Designing a minibinder against ferredoxin from Lactococcus lactis

Our target today is ferredoxin from Lactococcus lactis, a small protein of which we may be seeing only one domain. The binder is a minibinder, a 92-residue bundle of helices. Everything I show you, structures and outcomes alike, is computed by a structure prediction model, and no experiment has tested any of it.

The target: MIEIRLFNPYIDITYRTEDFPIERYYQFLDNFRKGNEEIISFRPTYEEIRGSDANSKMPEIITICPKHWAKISVTELEGSGDE
The starting binder: SRERRAEIRDGKRTIRRLVDEAERTGDEDLALAAIALLLRLMAYADEEEEDPHTIEYTPEQERENAESLARDMSLEERLEMLRSALDRIPAN

In silico complex, binder last:
Amino acid sequence: MIEIRLFNPYIDITYRTEDFPIERYYQFLDNFRKGNEEIISFRPTYEEIRGSDANSKMPEIITICPKHWAKISVTELEGSGDE
Amino acid sequence: SRERRAEIRDGKRTIRRLVDEAERTGDEDLALAAIALLLRLMAYADEEEEDPHTIEYTPEQERENAESLARDMSLEERLEMLRSALDRIPAN
Repeated sequence: MIEIRLFNPYIDITYRTEDFPIERYYQFLDNFRKGNEEIISFRPTYEEIRGSDANSKMPEIITICPKHWAKISVTELEGSGDE
Repeated sequence: SRERRAEIRDGKRTIRRLVDEAERTGDEDLALAAIALLLRLMAYADEEEEDPHTIEYTPEQERENAESLARDMSLEERLEMLRSALDRIPAN
């Protein structure tokens, strides 16, 4: 399982997902460094928006464009494995 | 650390000076440069020091990110975003 945190001046979001292995993220980073503008897509199992109440349903698929964010960080969490 | 907090404080002061100058002169490109510095400062001020898997932007990419965020914003909207975001960065 991985956790993805991203923020810009307007929003600070944390996602968790089980369908996006950390190795695929490593490939994304490598492509990003080469100037290949790719997007990150996954099916979230958790969504938290800092400072917001939970007034919307969690989306089935999340797509992240790197250009829109001040920071995007990814952490591998224990408990990954069993899906 | 004390030195990291001083750097955040210095960065906030630098950006605030750019905001004031952009307002005084009507310089939209200066406001855009301030936004690029704001994004860098926000990432730096985040208390989680270093994730080994954080996306690292080049200075050119930081400028592109600022342009993307500011694309449909007037000068006044850019200045308002800058001031609001600066107030939320913790470093007095």

The site on the target mixes greasy and charged surface. One part is a strand and loop running through R5, F7, N8, P9 and Y10. Beside it lies a second strand, K71 to T75, reached through a loop from P66 to W69. A helix adds Y25, Y26, F28 and F32. Positive charge sits at R5, K67 and K71, and negative charge at E37.

On the starting binder, helix 2 lays L38, L39 and M42 against the target's P9 region, with A43 against K71. In the loop that follows, D46 forms salt bridges with R5 and K71, I55 sits among F28, F32 and I72, and Y57 rests on F32. Helix 3 brings L69 to N8 and P9, and helix 4 brings M81 to P9 and Y10. We make changes one round at a time, always on the best design so far, which I call the reference.

Round 1 is R88F, on helix 4. Predicted affinity stays about level, so the starting design remains the reference. The arginine side chain hydrogen-bonds to the backbone of the target's P9, while the phenylalanine finds no steady partner. My inference is that this one polar contact counts for little in the prediction.

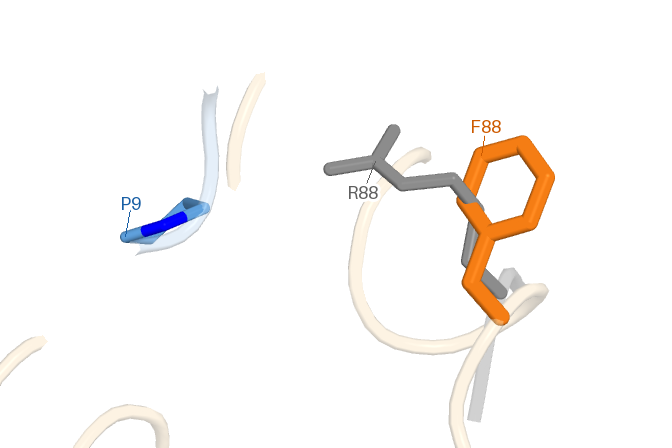
R88F on the binder, with the old side chain in gray, the new one in orange and the target's P9 in blue. Here and below, any dashes link polar atoms that lie close in one sampled model; only those that persist from model to model count as bonds in the text.

Round 2 is E64R, on helix 3. Predicted affinity increases, and E64R joins the reference. The glutamate has no steady contact with the target; the arginine forms a salt bridge with E37. Opposite charges attract, which probably helps. Elsewhere, E48 pairs with R5, I55 reaches P66, and the Y57 side chain hydrogen-bonds to the backbone of W69.

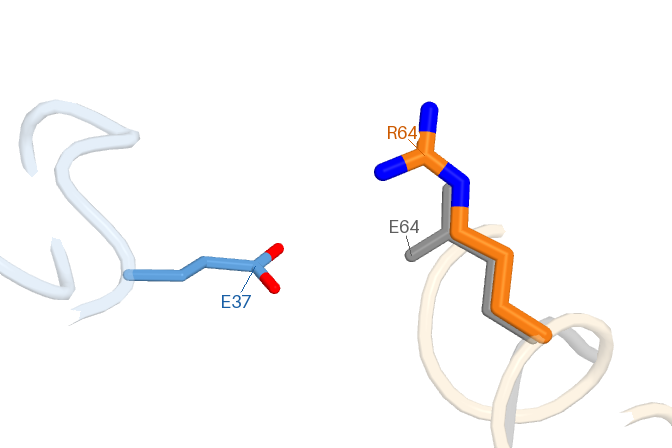
E64R on the binder, with the target's E37.

Round 3 is E56M, in the loop between I55 and Y57. Predicted affinity decreases, and the reference stands. Both the old and the new side chain only graze the target's F32. Nearby, T54 gains a hydrogen bond to S73 while I55 loses its packing on P66. These contacts give no clear reason for the drop.

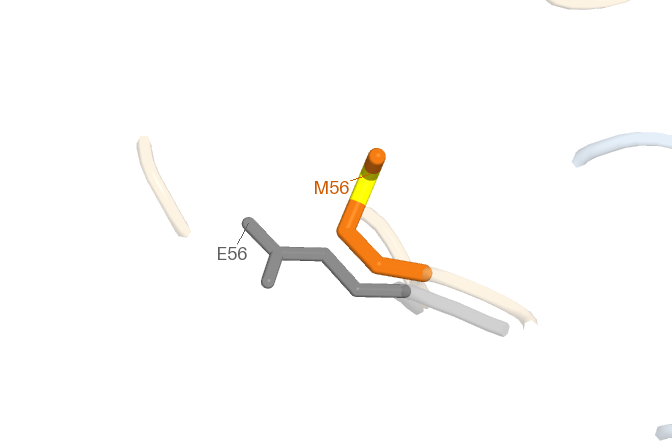
E56M in the binder's loop, with no target residue close enough to be drawn.

Round 4 joins A43M + L69F, one change on helix 2 and one on helix 3. The modelled interface deteriorates badly, and neither change is kept. Yet the contacts look richer. M43 covers A70 as well as K71, and F69 spreads over N8, P9, Y10 and H68 where leucine meets only P9. I55 does lose P66, but that hardly accounts for so large a fall. The lesson is modest: more contact is not always better, and we can't say which change does the harm.

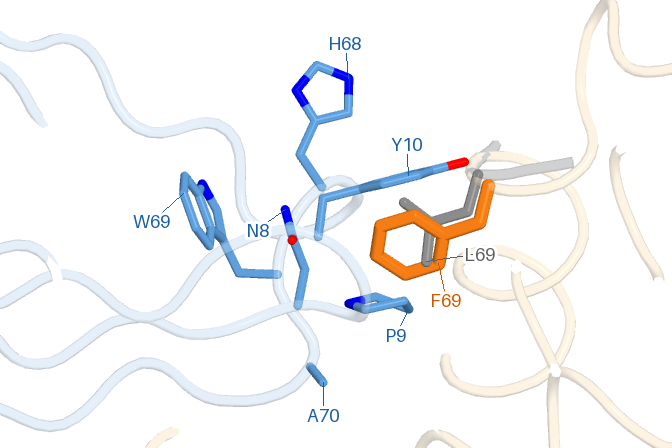
L69F on the binder, with the target's N8, P9, Y10, H68, W69 and A70.

Round 5 is L69I + A70T, neighbors on helix 3. The modelled interface improves, and both changes enter the reference. I69 packs against Y10, H68 and W69 instead of P9, and T70 just grazes Y10, where alanine has no steady contact. Around them, R64 and S68 now lie against K67, and S68 hydrogen-bonds to H68, though E48 loses R5. The broader contact along helix 3 may explain the gain, but the two changes came together and share the credit.

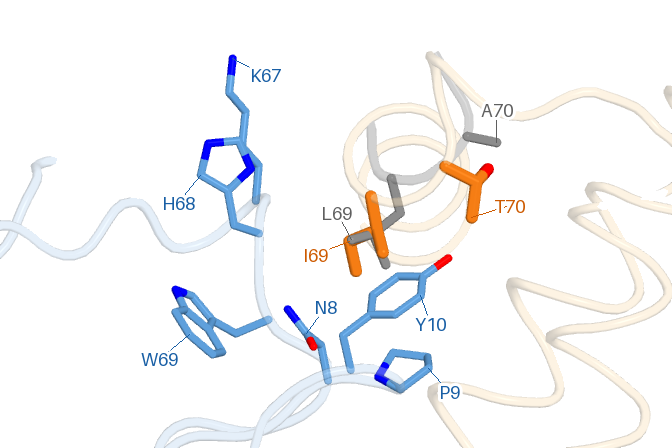
L69I and A70T on the binder, with the target's N8, P9, Y10, K67, H68 and W69.

Round 6 is E62Y + R64D, again on helix 3. Predicted affinity is about unchanged, and the reference stays put. D64 gives up the salt bridge with E37 and the packing on K67, as we'd expect when the charge flips. Y62 only brushes A70. Two side-chain hydrogen bonds also go, from Y57 to the backbone of W69 and from S68 to H68. Either those contacts matter little here, or the tyrosine makes up for them; this pair can't tell us.

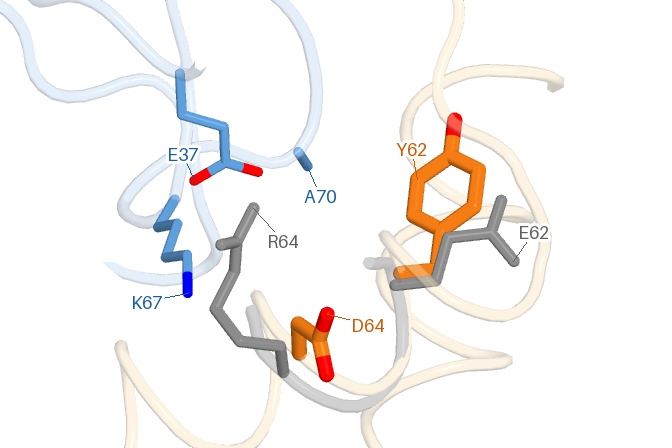
R64D and E62Y on the binder, with the target's E37, K67 and A70.

Round 7 is M42Q, on helix 2. Predicted affinity falls, so the methionine stays. M42 packs on F7, N8 and P9, while Q42 holds on to P9 alone. Glutamine is polar, and it is likely a poorer match for the greasy ring of F7.

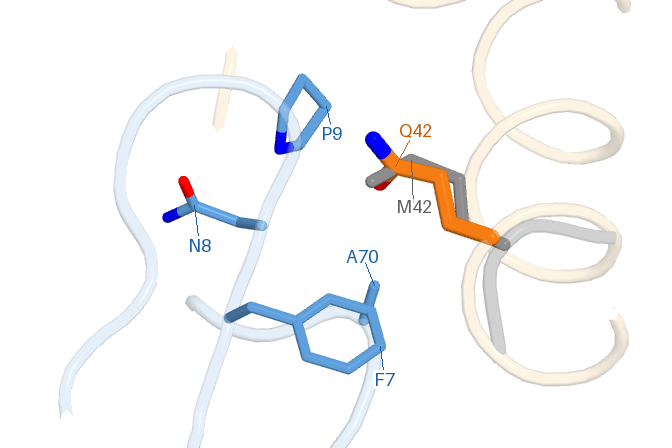
M42Q on the binder, with the target's F7, N8, P9 and A70.

Round 8 is I69L + A91E, the second of these close to the binder's C-terminus. Predicted affinity holds about steady, and the reference is unchanged. L69 keeps Y10 and H68, swaps W69 for N8, and its backbone hydrogen-bonds to Y10. Position 91 has no steady contact before or after, and M81 lets go of Y10. Leucine and isoleucine are both greasy and similar in size, which fits the small difference.

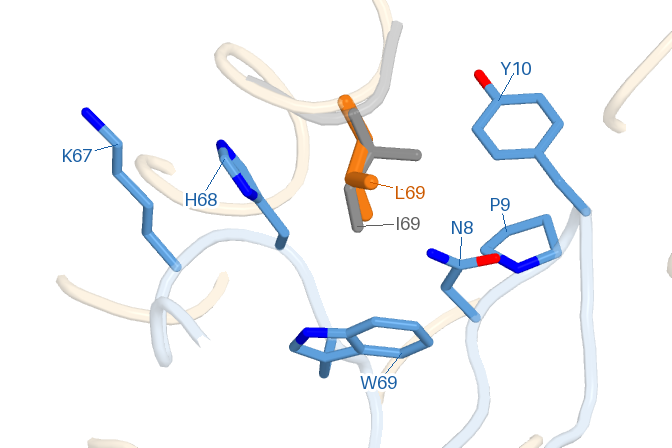
I69L on the binder, with the target's N8, P9, Y10, K67, H68 and W69.

Round 9 is E49D + M73K, both in loops. Predicted affinity rises, and the reference takes on both changes. D49 forms a salt bridge with K71, where E49 has no steady contact. K73 packs on Y10 just as the methionine does, and I69 picks up N8. The new charge pair is a plausible reason, but again the changes are not separated.

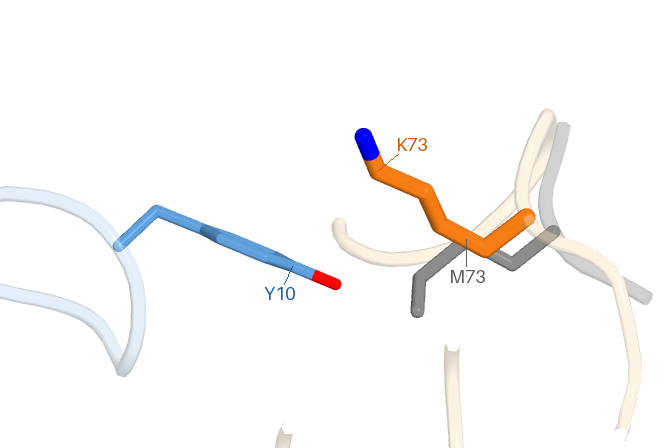
M73K on the binder, with the target's Y10.

Round 10 is L39Y + D46I, at helix 2 and the loop after it. The modelled interface collapses: predicted affinity drops by a large margin, and the model no longer settles on a placement for the binder. The reference stays. In it, L39 packs on P9 and A70, while D46 makes salt bridges with R5 and K71. Isoleucine has no charge to offer those two positive residues, a likely part of the trouble, though the larger tyrosine may share the blame.

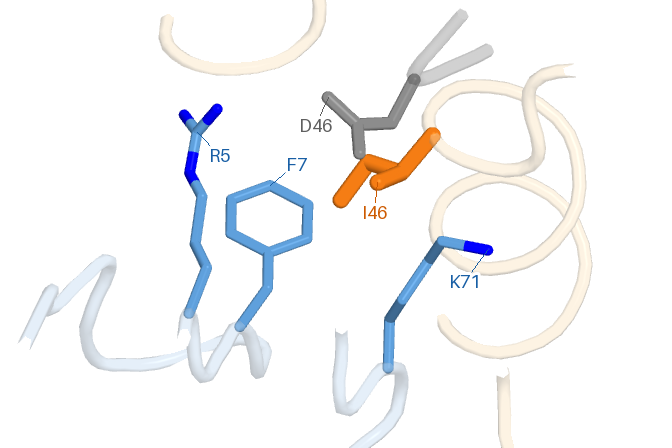
D46I on the binder, with the target's R5, F7 and K71.

Round 11 is A43Y + Y57W, which puts a larger ring at each position. Predicted affinity comes out about even, and neither change is carried forward. Y43 packs on K71, as alanine does. W57 keeps F32 and P66, but its side chain now hydrogen-bonds to the backbone of A70 rather than to those of P66 and W69. An aromatic ring at 57 seems to be what is preserved. Bulk at 43 is evidently not ruinous in itself, which makes round 4 harder to pin on size there.

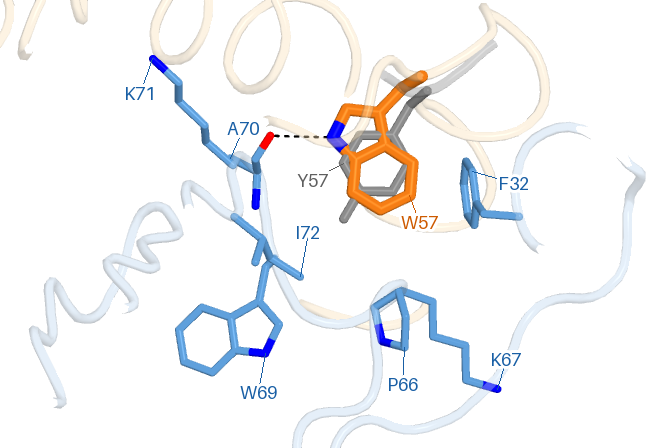
Y57W on the binder, with the target's F32, P66, K67, W69, A70, K71 and I72.

Round 12 is R64E + I69L, both on helix 3. Predicted affinity declines, and the reference holds. E64 sits near E37, a like charge, though it does pair with K67. L69 gains P9 but loses H68 and W69, and N65 loses its hydrogen bond to the backbone of W69. Repulsion from E37 may contribute, but this pair alone doesn't show how much.

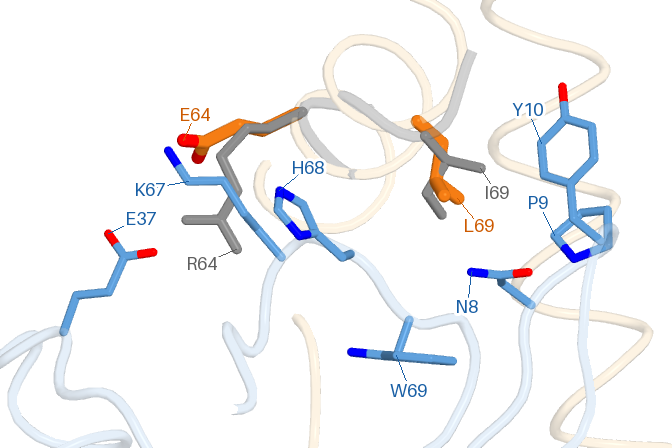
I69L and R64E on the binder, with the target's N8, P9, Y10, E37, K67, H68 and W69.

Round 13 is P52D + R64E, a loop change alongside one on helix 3. The modelled interface is about as good as before, and the reference remains. D52 hydrogen-bonds to T75, where proline has no steady contact. E64 has no steady partner this time. The acids near K71 trade places, with E48 pairing and D49 letting go, and H53 gains a backbone-to-backbone hydrogen bond with V74 as Y57 loses the W69 backbone. Gains and losses may simply cancel.

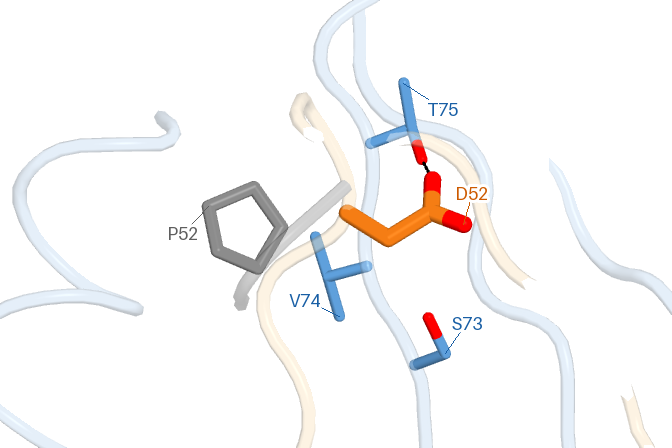
P52D, with the old binder laid onto the new pose, and the target's S73, V74 and T75.

Round 14 is R64E by itself. Predicted affinity barely moves, and arginine stays in the reference. The salt bridge with E37 and the packing on K67 disappear, along with the Y57 bond to the W69 backbone. So in this reference the charge pair is not decisive, even though arginine helped in round 2, in an earlier version of the binder. Nor can R64E alone explain the decline in round 12.

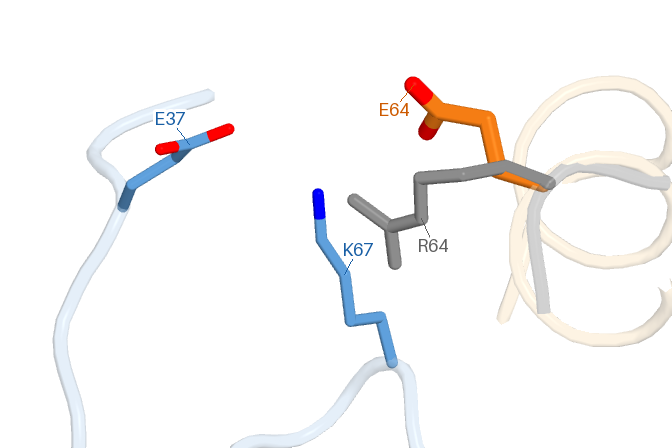
R64E on the binder, with the target's E37 and K67.

Round 15 is T54A, in the loop. Predicted affinity is again about the same, and the threonine stays. A54 still touches S73 but no longer K71, as its smaller size would suggest. D49 loses its salt bridge with K71, and H53 its packing on Y25. The prediction seems to tolerate these losses.

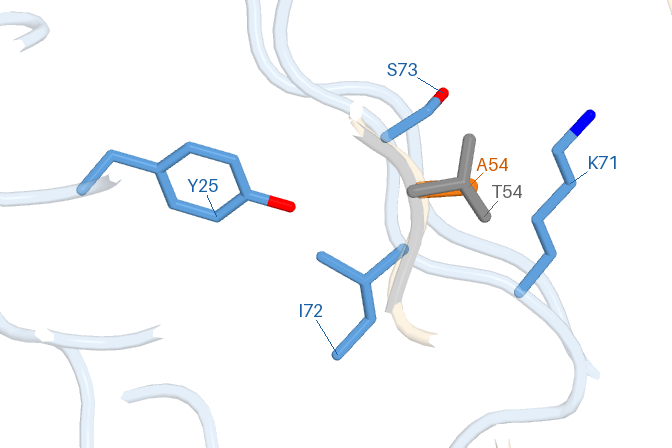
T54A on the binder, with the target's Y25, K71, I72 and S73.

Round 16 is L39N + I55V. The modelled interface neither gains nor loses appreciably, and the reference is kept. N39 still packs on P9 and A70. V55 keeps F28, F32 and I72, along with its backbone pairing to I72, and gives up only P66. Valine is a slightly smaller relative of isoleucine, so the mild effect makes sense. H53 gains a backbone pairing with V74, and S68 loses H68.

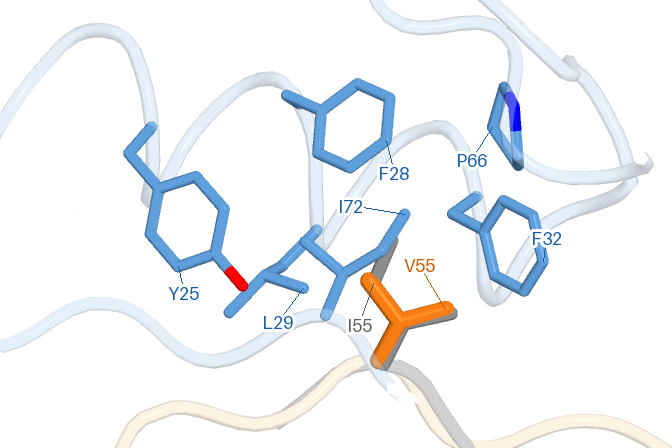
I55V on the binder, with the target's Y25, F28, L29, F32, P66 and I72.

The best design overall is therefore the reference from round 9, carrying E64R, L69I, A70T, E49D and M73K. Its predicted affinity is far better than the starting design's.

The best binder: SRERRAEIRDGKRTIRRLVDEAERTGDEDLALAAIALLLRLMAYADEEDEDPHTIEYTPEQERRNAESITRDKSLEERLEMLRSALDRIPAN

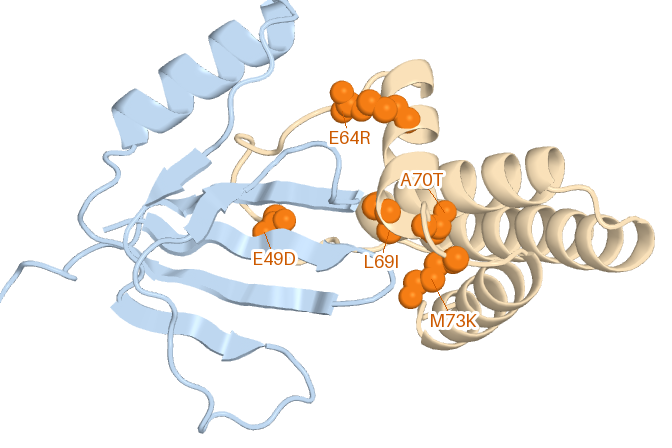
The whole final complex, with the target in pale blue, the binder in pale orange and the side chains that differ from the start as orange spheres.

So what does this target want from a binder, as far as the predictions go? At 42, they favor a greasy, flexible side chain against F7, N8 and P9; glutamine costs affinity. At 46, they favor an acid facing R5 and K71, though its one replacement came with L39Y. At 55, a branched greasy residue fits among F28, F32 and I72, and valine seems to serve nearly as well as isoleucine. At 57, an aromatic ring suits F32 and P66.

At 69, a mid-sized greasy residue works near Y10 and H68. Leucine and isoleucine look close, while phenylalanine appeared only in a pair that did badly. At 64, arginine helped early, but later swaps to an acid were neutral, except when joined with I69L. An acid at 49 and a lysine at 73 came in together with a gain, so their separate worth is open.

The predictions advise against a methionine at 56, and they urge caution in removing the charge at 46. Positions 54 and 88 look forgiving. L38, Q61, N65 and M81 also touch the target, but no round changes them, so their importance is still a guess. And the broadest lesson is to judge a change by more than the contacts it adds: round 4 adds plenty and fares badly.